The starting design was a 93-residue minibinder against a VOC family protein from a Dehalococcoidia bacterium. All structures were predicted, and each effect came from comparing modelled interfaces, not from measurement.

Target: MAVYSPPSALLQVAQRVDNLDRAIAFYSKTLGLPLMAKFDPPGLAFINLSGVRVMLDAVAEGEVPGAILYLRVDDIQDSYRNLRQRGVEFAGEPHMINRDDAGLFGPKGMEEWMAFFKDSEGNTLAIASRAVPSS

Starting design: LRRLLDNGDLDFESHAEMGDREYIAYMRIRKTDDVVRLSMGARPADDDEPPPPPRSFFDLPPDVTRRELRTAIGLFALNGLPEFLEERRRRRR

Predicted complex (target, then binder):
């Protein structure tokens, strides 16, 4: 009988912002966190918080403001199944959202997989993993 | 991005900053029955040569959410930008 392994760390946080440049100045200058990159449009910036990727996300309207926590798991398929057994309704099956071909966050070619769900309060969350590509 | 969910196609120029440098990234998103395909090309912001055709691709399931798509676009661009600049510099030598 498999033992459930809970998420062990944050892999990413998405922070909703109203004004991207103002937010970049706050995080990179006031807080002193390194800016990795800015892309505008679509209104994104990546801040490095000691290895945790903070994505500043300037969404234009409509969504309830709030941070998205990407909870690191070792085996995303196993976590997906176990959390569904615990009553979590995922928006979809785990998808590969990134392949780190440049090796920005580890060995080149590491796959980042994610699956999104909501907590009991309606906040969006994800489980996320880094995995070596299969041969 | 809302238009992609409605129309299936989106092209845009992204003003990108990485390190001390500025770039123009040409982003293309195409939705077919089977995939949502991301592609990009890039040039330094102060370079007036035409950008090369998109060369990097990343495919997502057709039922991606807007949230998944924004995350994927950002990470795809972050990963792709240095390689386009290295390739362009080699060609200009």
């Amino acid at each position: 009988m498999a033992v459930y392994s809970p998420p062990s760390a944050l892999l990413q946080v998405a922070q909703r912002v109203d004004n991207l440049d103002r937010a970049i100045a706050f995080y990179s200058k006031t807080l002193g966190l390194p800016l990795m990159a800015k892309f505008d449009p679509p209104g994104l910036a990546f801040i490095n918080l000691s290895g945790v990727r903070v994505m500043l996300d300037a969404v234009a309207e409509g969504e309830v403001p709030g941070a998205i926590l990407y909870l690191r798991v070792d085996d995303i398929q196993d976590s997906y199944r176990n959390l569904r057994q615990r009553g979590v309704e995922f928006a979809g099956e785990p998808h590969m959202i990134n392949r780190d071909d440049a090796g920005l966050f580890g060995p080149k070619g590491m796959e980042e997989w994610m699956a999104f769900f909501k907590d009991s309060e309606g906040n969006t969350l994800a489980i996320a993993s880094r995995a070596v590509p299969s041969s | 991005l809302r238009r992609l969910l409605d129309n299936g196609d989106l092209d845009f120029e992204s003003h990108a900053e990485m390190g001390d440098r500025e770039y123009i990234a040409y982003m293309r998103i195409r939705k077919t029955d089977d995939v949502v395909r991301l592609s990009m090309g890039a040039r330094p912001a102060d370079d007036d040569e035409p950008p090369p055709p998109p060369r990097s691709f990343f495919d997502l399931p057709p039922d991606v959410t807007r949230r998944e798509l924004r995350t994927a676009i950002g990470l795809f661009a972050l990963n792709g930008l240095p390689e386009f600049l290295e390739e362009r510099r080699r060609r200009r030598r």

The binder's second strand paired with the target backbone at K38 and D40. Its helix lay across the target's sheet, with binder L75 and L78 against target F46 and binder R70 salt-bridged to target D57. On the binder's fifth strand, F58 covered target M96 to R99. Each design modified the best one so far, called the template.

## Design 1: positions 17, 64 and 83

E17L/V64L/E83L sharply decreased predicted affinity. Binder strand residue E17 had formed a salt bridge with target K38, while loop residue V64 and helix residue E83 had no stable contacts. The variant could not be placed reliably, leaving the cause unresolved.

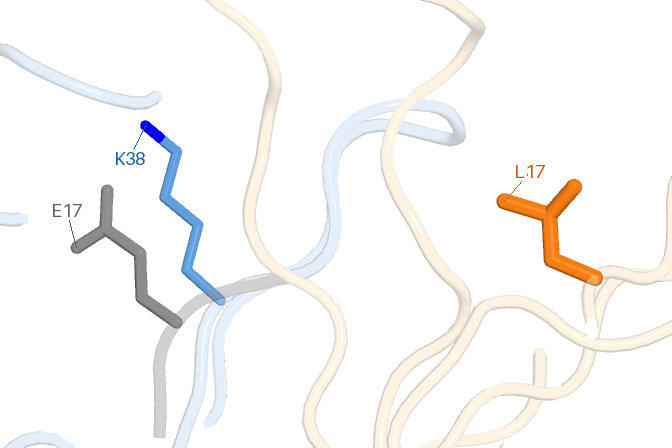
E17L overlaid on the earlier pose near target K38, with the old side chain gray, the new one orange and the target residue blue. Dashes in these pictures mark polar contacts in a single prediction; only those that persist from model to model count as bonds in the text.

## Design 2: positions 12, 14, 68 and 78

F12L/S14L/E68W/L78M was predicted to diminish binding. On the binder's strand, L12 lost contact with target P41 and P42, and L14 gave up serine's hydrogen bonds. In the helix, W68 replaced a hydrogen bond to target H95 with packing, and M78 additionally reached target A37. The added nonpolar contact apparently did not offset the losses.

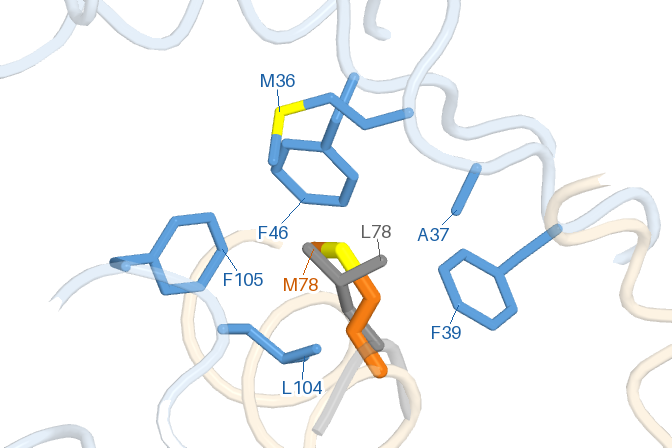
L78M among target A37, F39, F46 and L104.

## Design 3: positions 15, 58 and 74

The predicted effect of H15K/F58T/G74S was strongly negative, and no dependable complex emerged. Threonine may have covered target M96 to R99 poorly, or serine may have crowded the helix against target F39, L44 and F46.

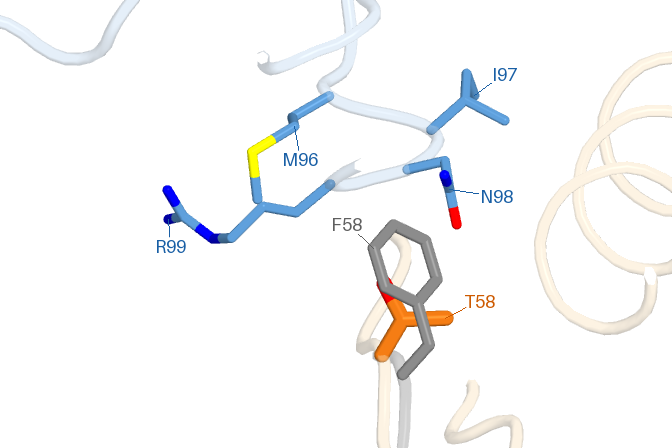
F58T beside target M96, I97, N98 and R99.

## Design 4: positions 70 and 71

R70K/T71H increased predicted affinity and became the template. In the binder's helix, K70 kept the salt bridge to target D57. H71 traded threonine's hydrogen bond to target Y70 for one to D57 and rested on target M55. Two polar partners for that carboxylate may explain the gain, although neither change was tested alone.

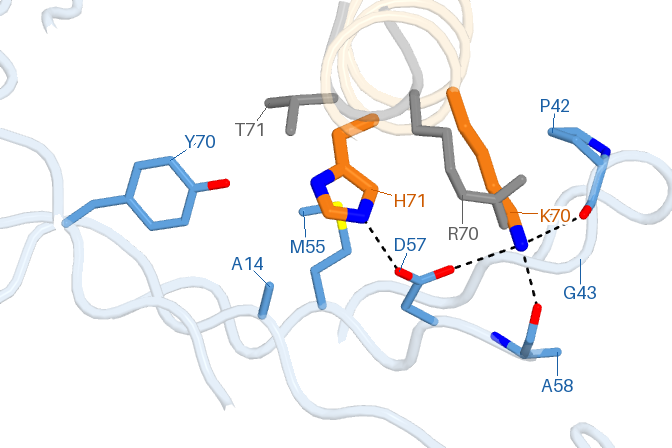
R70K/T71H near target P42, M55, D57 and Y70.

## Design 5: positions 17, 68 and 75

Predicted affinity decreased steeply with E17D/E68D/L75V, and the binder's placement became uncertain. All three side chains were shortened, so they may have fallen short of their target partners: K38 for the strand, and H95, F46 and R53 for the helix.

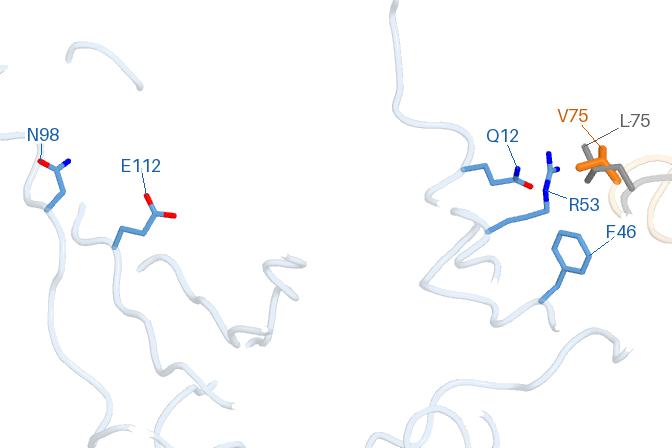
L75V near target F46, R53 and N98.

## Design 6: positions 11, 17, 57 and 64

D11V/E17L/F57W/V64L was predicted to boost binding and was carried forward. Binder L17 kept only its backbone bond to target K38, L64 grazed target H95, and neither V11 on the strand nor W57 in a loop made lasting contact. These contacts did not explain the gain. E17L and V64L had also appeared in design 1, suggesting that E83L or the earlier template mattered there.

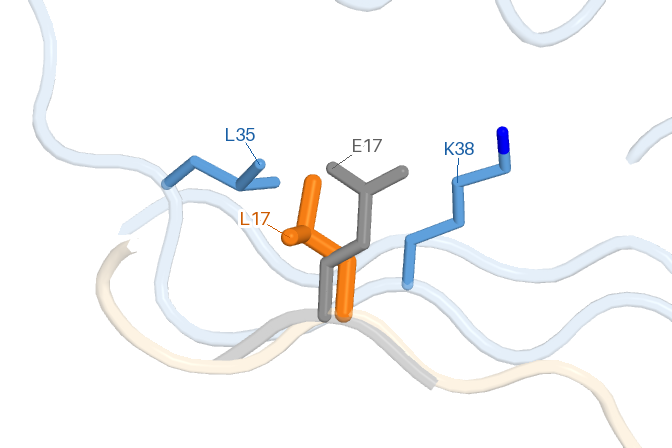
E17L beside target L35 and K38.

## Design 7: positions 14, 58 and 64

S14N/F58M/L64A had a large negative predicted effect. Binder N14 lost serine's hydrogen bonds to the backbone of target D40 and P41, and the neighboring strand pairing at D40 disappeared. M58 no longer touched target M96, nor A64 target H95. Both flanks of the interface seemed to loosen.

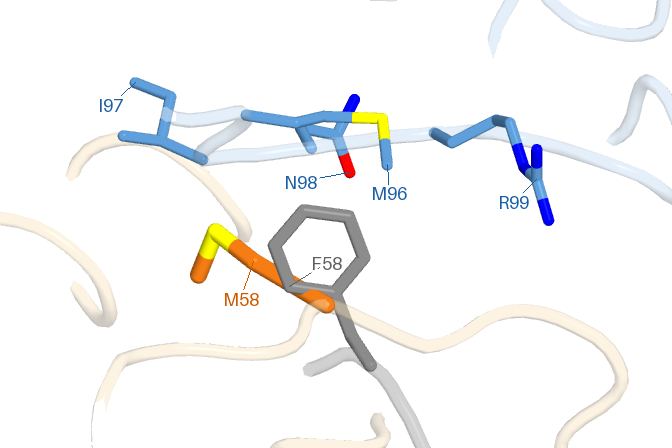
F58M alongside target M96 to R99.

## Design 8: positions 15, 74 and 77

H15K/G74V/A77L was predicted to diminish binding greatly. Binder K15 retained the backbone bond to target D40, L77 stayed on target F39, and V74 pressed against target F39, P42, L44 and F46. Despite the added contact, valine may have been too bulky where glycine let the helix sit close.

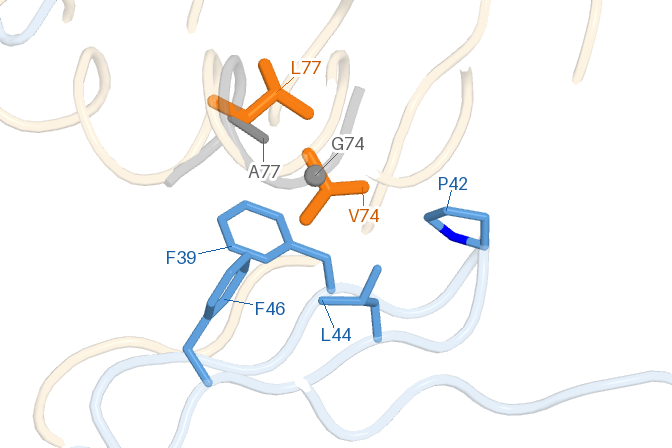
G74V/A77L with target F39, P42, L44 and F46.

## Design 9: positions 17 and 71

With L17Y/H71N, predicted affinity decreased markedly. Binder Y17 added packing against target K38, but N71 hydrogen-bonded to target Q12 instead of D57. Binder R67 also lost its salt bridge to D57, so weaker engagement of that acid was a plausible cause.

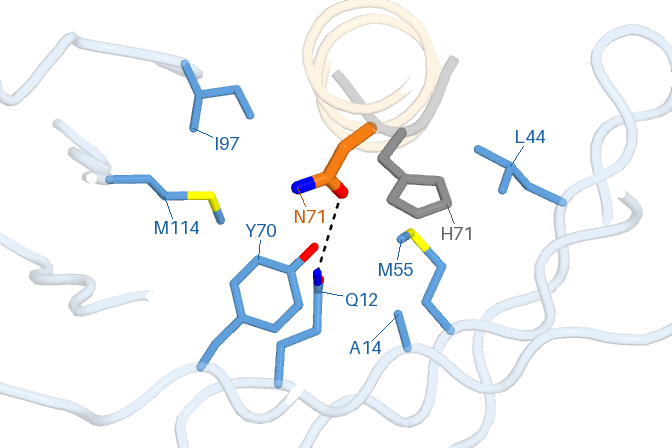
H71N near target Q12, M55 and Y70.

## Design 10: positions 67, 72 and 83

The helix changes R67K/A72D/E83R had a strongly negative predicted effect. K67 lacked arginine's links to target D57, P65 and G66. D72 hydrogen-bonded to target H95 but put a charge against nonpolar target I97. These costs probably outweighed new bonds from R83 to target N98 and R99.

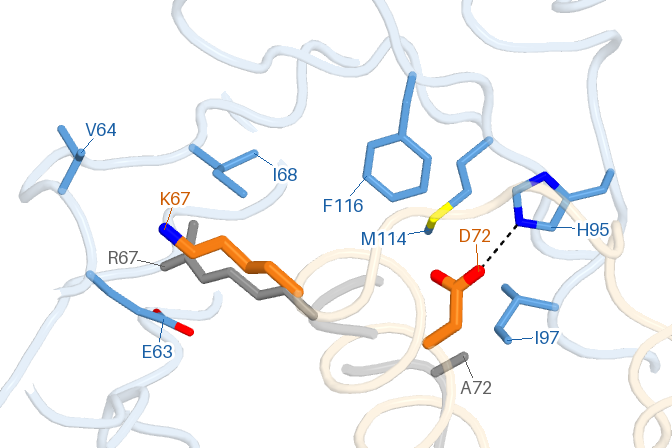
R67K/A72D near target I68, H95 and I97.

## Design 11: positions 15, 58 and 82

Predicted affinity increased with H15D/F58I/P82A, which became the template. Binder D15 preserved the pairing with target D40, I58 touched target M96 and N98, and W57 gained a backbone hydrogen bond to target R99. A82 contacted target L104 rather than A102. Removing proline may have eased the helix, but no change was isolated.

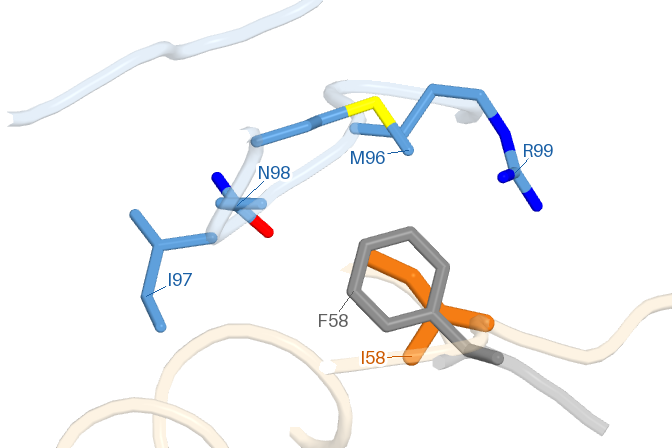
F58I next to target M96 to R99.

## Design 12: positions 60, 75 and 77

L60I/L75K/A77V greatly decreased predicted affinity. Binder I60, on the fifth strand, still met target I97, and V77 still met target F39. K75, however, brought a positive charge close to target R53, making repulsion a likely contributor.

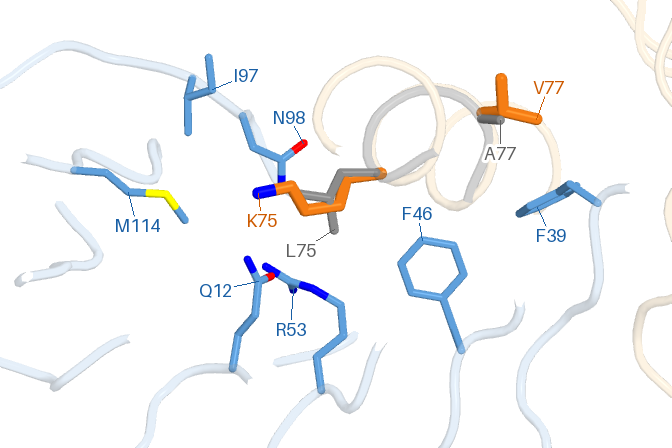
L75K/A77V among target F39, F46 and R53.

## Design 13: positions 17 and 64

L17I/L64F was predicted to diminish binding substantially. Binder I17 kept its backbone bond and added packing on target K38, while F64 held target I97 but lost H95. The helix also lost contact with target F116 and a hydrogen bond to D101, perhaps because the larger loop residue shifted it.

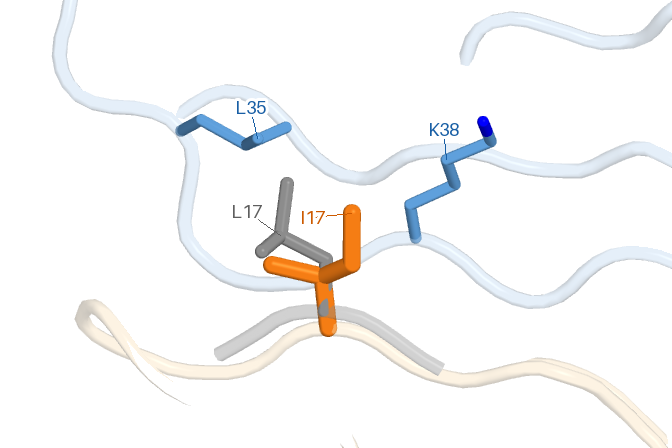
L17I beside target L35 and K38.

## Design 14: positions 61 and 77

P61T/A77L left predicted affinity essentially unchanged, and the template was retained. Binder loop residue T61 lay on target H95 as proline had, and L77 remained on target F39. This apparent tolerance of A77L pointed to G74V or H15K as the liability in design 8.

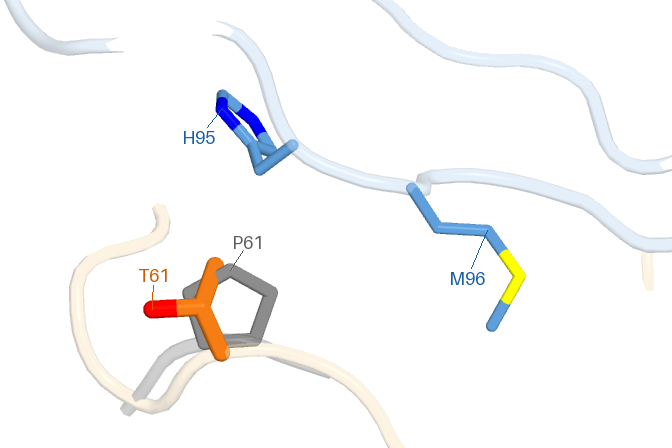
P61T beside target H95 and M96.

## Design 15: positions 16, 58, 67 and 75

The predicted effect of A16G/I58L/R67D/L75F was large and negative. On the binder's strands, G16 lost target F39, and L58 moved from target M96 and N98 to I97. D67 paired with target R16 but faced the like charge of D57. F75 made broader contact than leucine, evidently without compensating.

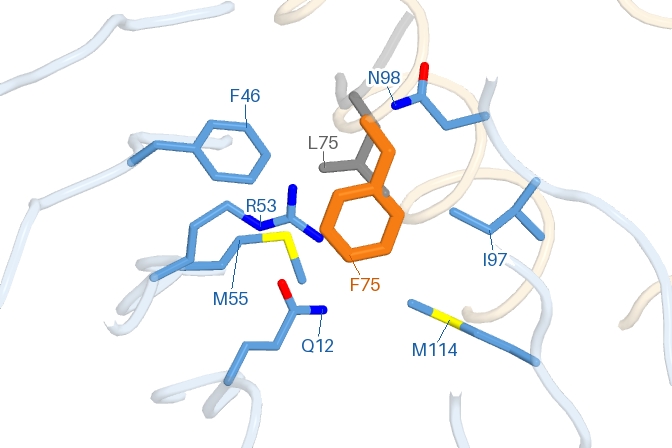
L75F among target Q12, F46, R53 and M55.

## Design 16: positions 71, 72, 75 and 83

H71Y/A72G/L75Y/E83K decreased predicted affinity. Both tyrosines spread over more of the target's sheet, and K83 removed a like-charge pairing with target D101. However, G72 only brushed target I97, and binder R67 lost target D57 and approached positively charged R16. The larger rings may have displaced the helix.

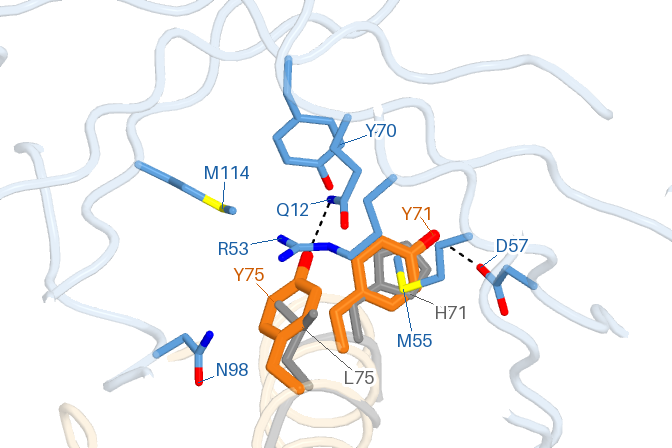
H71Y/L75Y near target Q12, R53, M55 and D57.

## Final design and interface preferences

Design 11 was the best overall, with predicted affinity far above the start. It carried D11V/H15D/E17L/F57W/F58I/V64L/R70K/T71H/P82A.

Final design: LRRLLDNGDLVFESDALMGDREYIAYMRIRKTDDVVRLSMGARPADDDEPPPPPRSWIDLPPDLTRRELKHAIGLFALNGLAEFLEERRRRRR

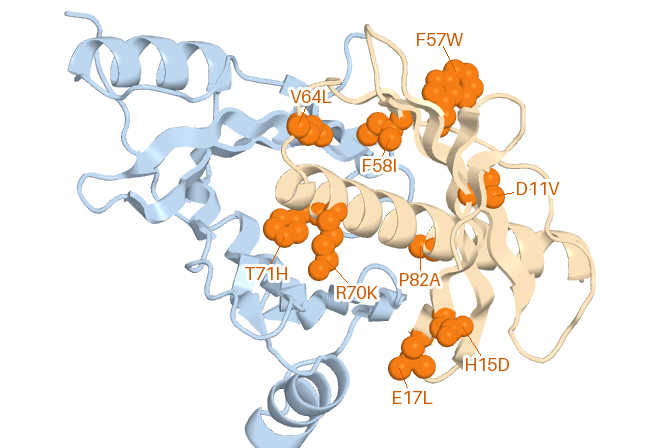
The final complex, with the target pale blue, the binder pale orange and changed side chains as orange spheres.

The predictions favored a binder helix that surrounded target D57 with basic or hydrogen-bonding side chains (R67, K70 and H71) and placed leucines 75 and 78 against target F46. Small G74 and A72 appeared to suit its close approach, while position 77 accepted alanine or leucine. On one flank, binder positions 15 and 17 paired with the target backbone, supported by the hydroxyl of S14 and nonpolar F12 and A16; a salt bridge to target K38 was dispensable. On the other, aliphatic I58, L60 and L64 covered target H95 to N98.

Because changes came in groups, the liabilities remained inferences. The predictions argued against like charges near target R53 or D57, an acid against target I97, a side chain at binder position 74, and extra packing gained at the expense of established hydrogen bonds.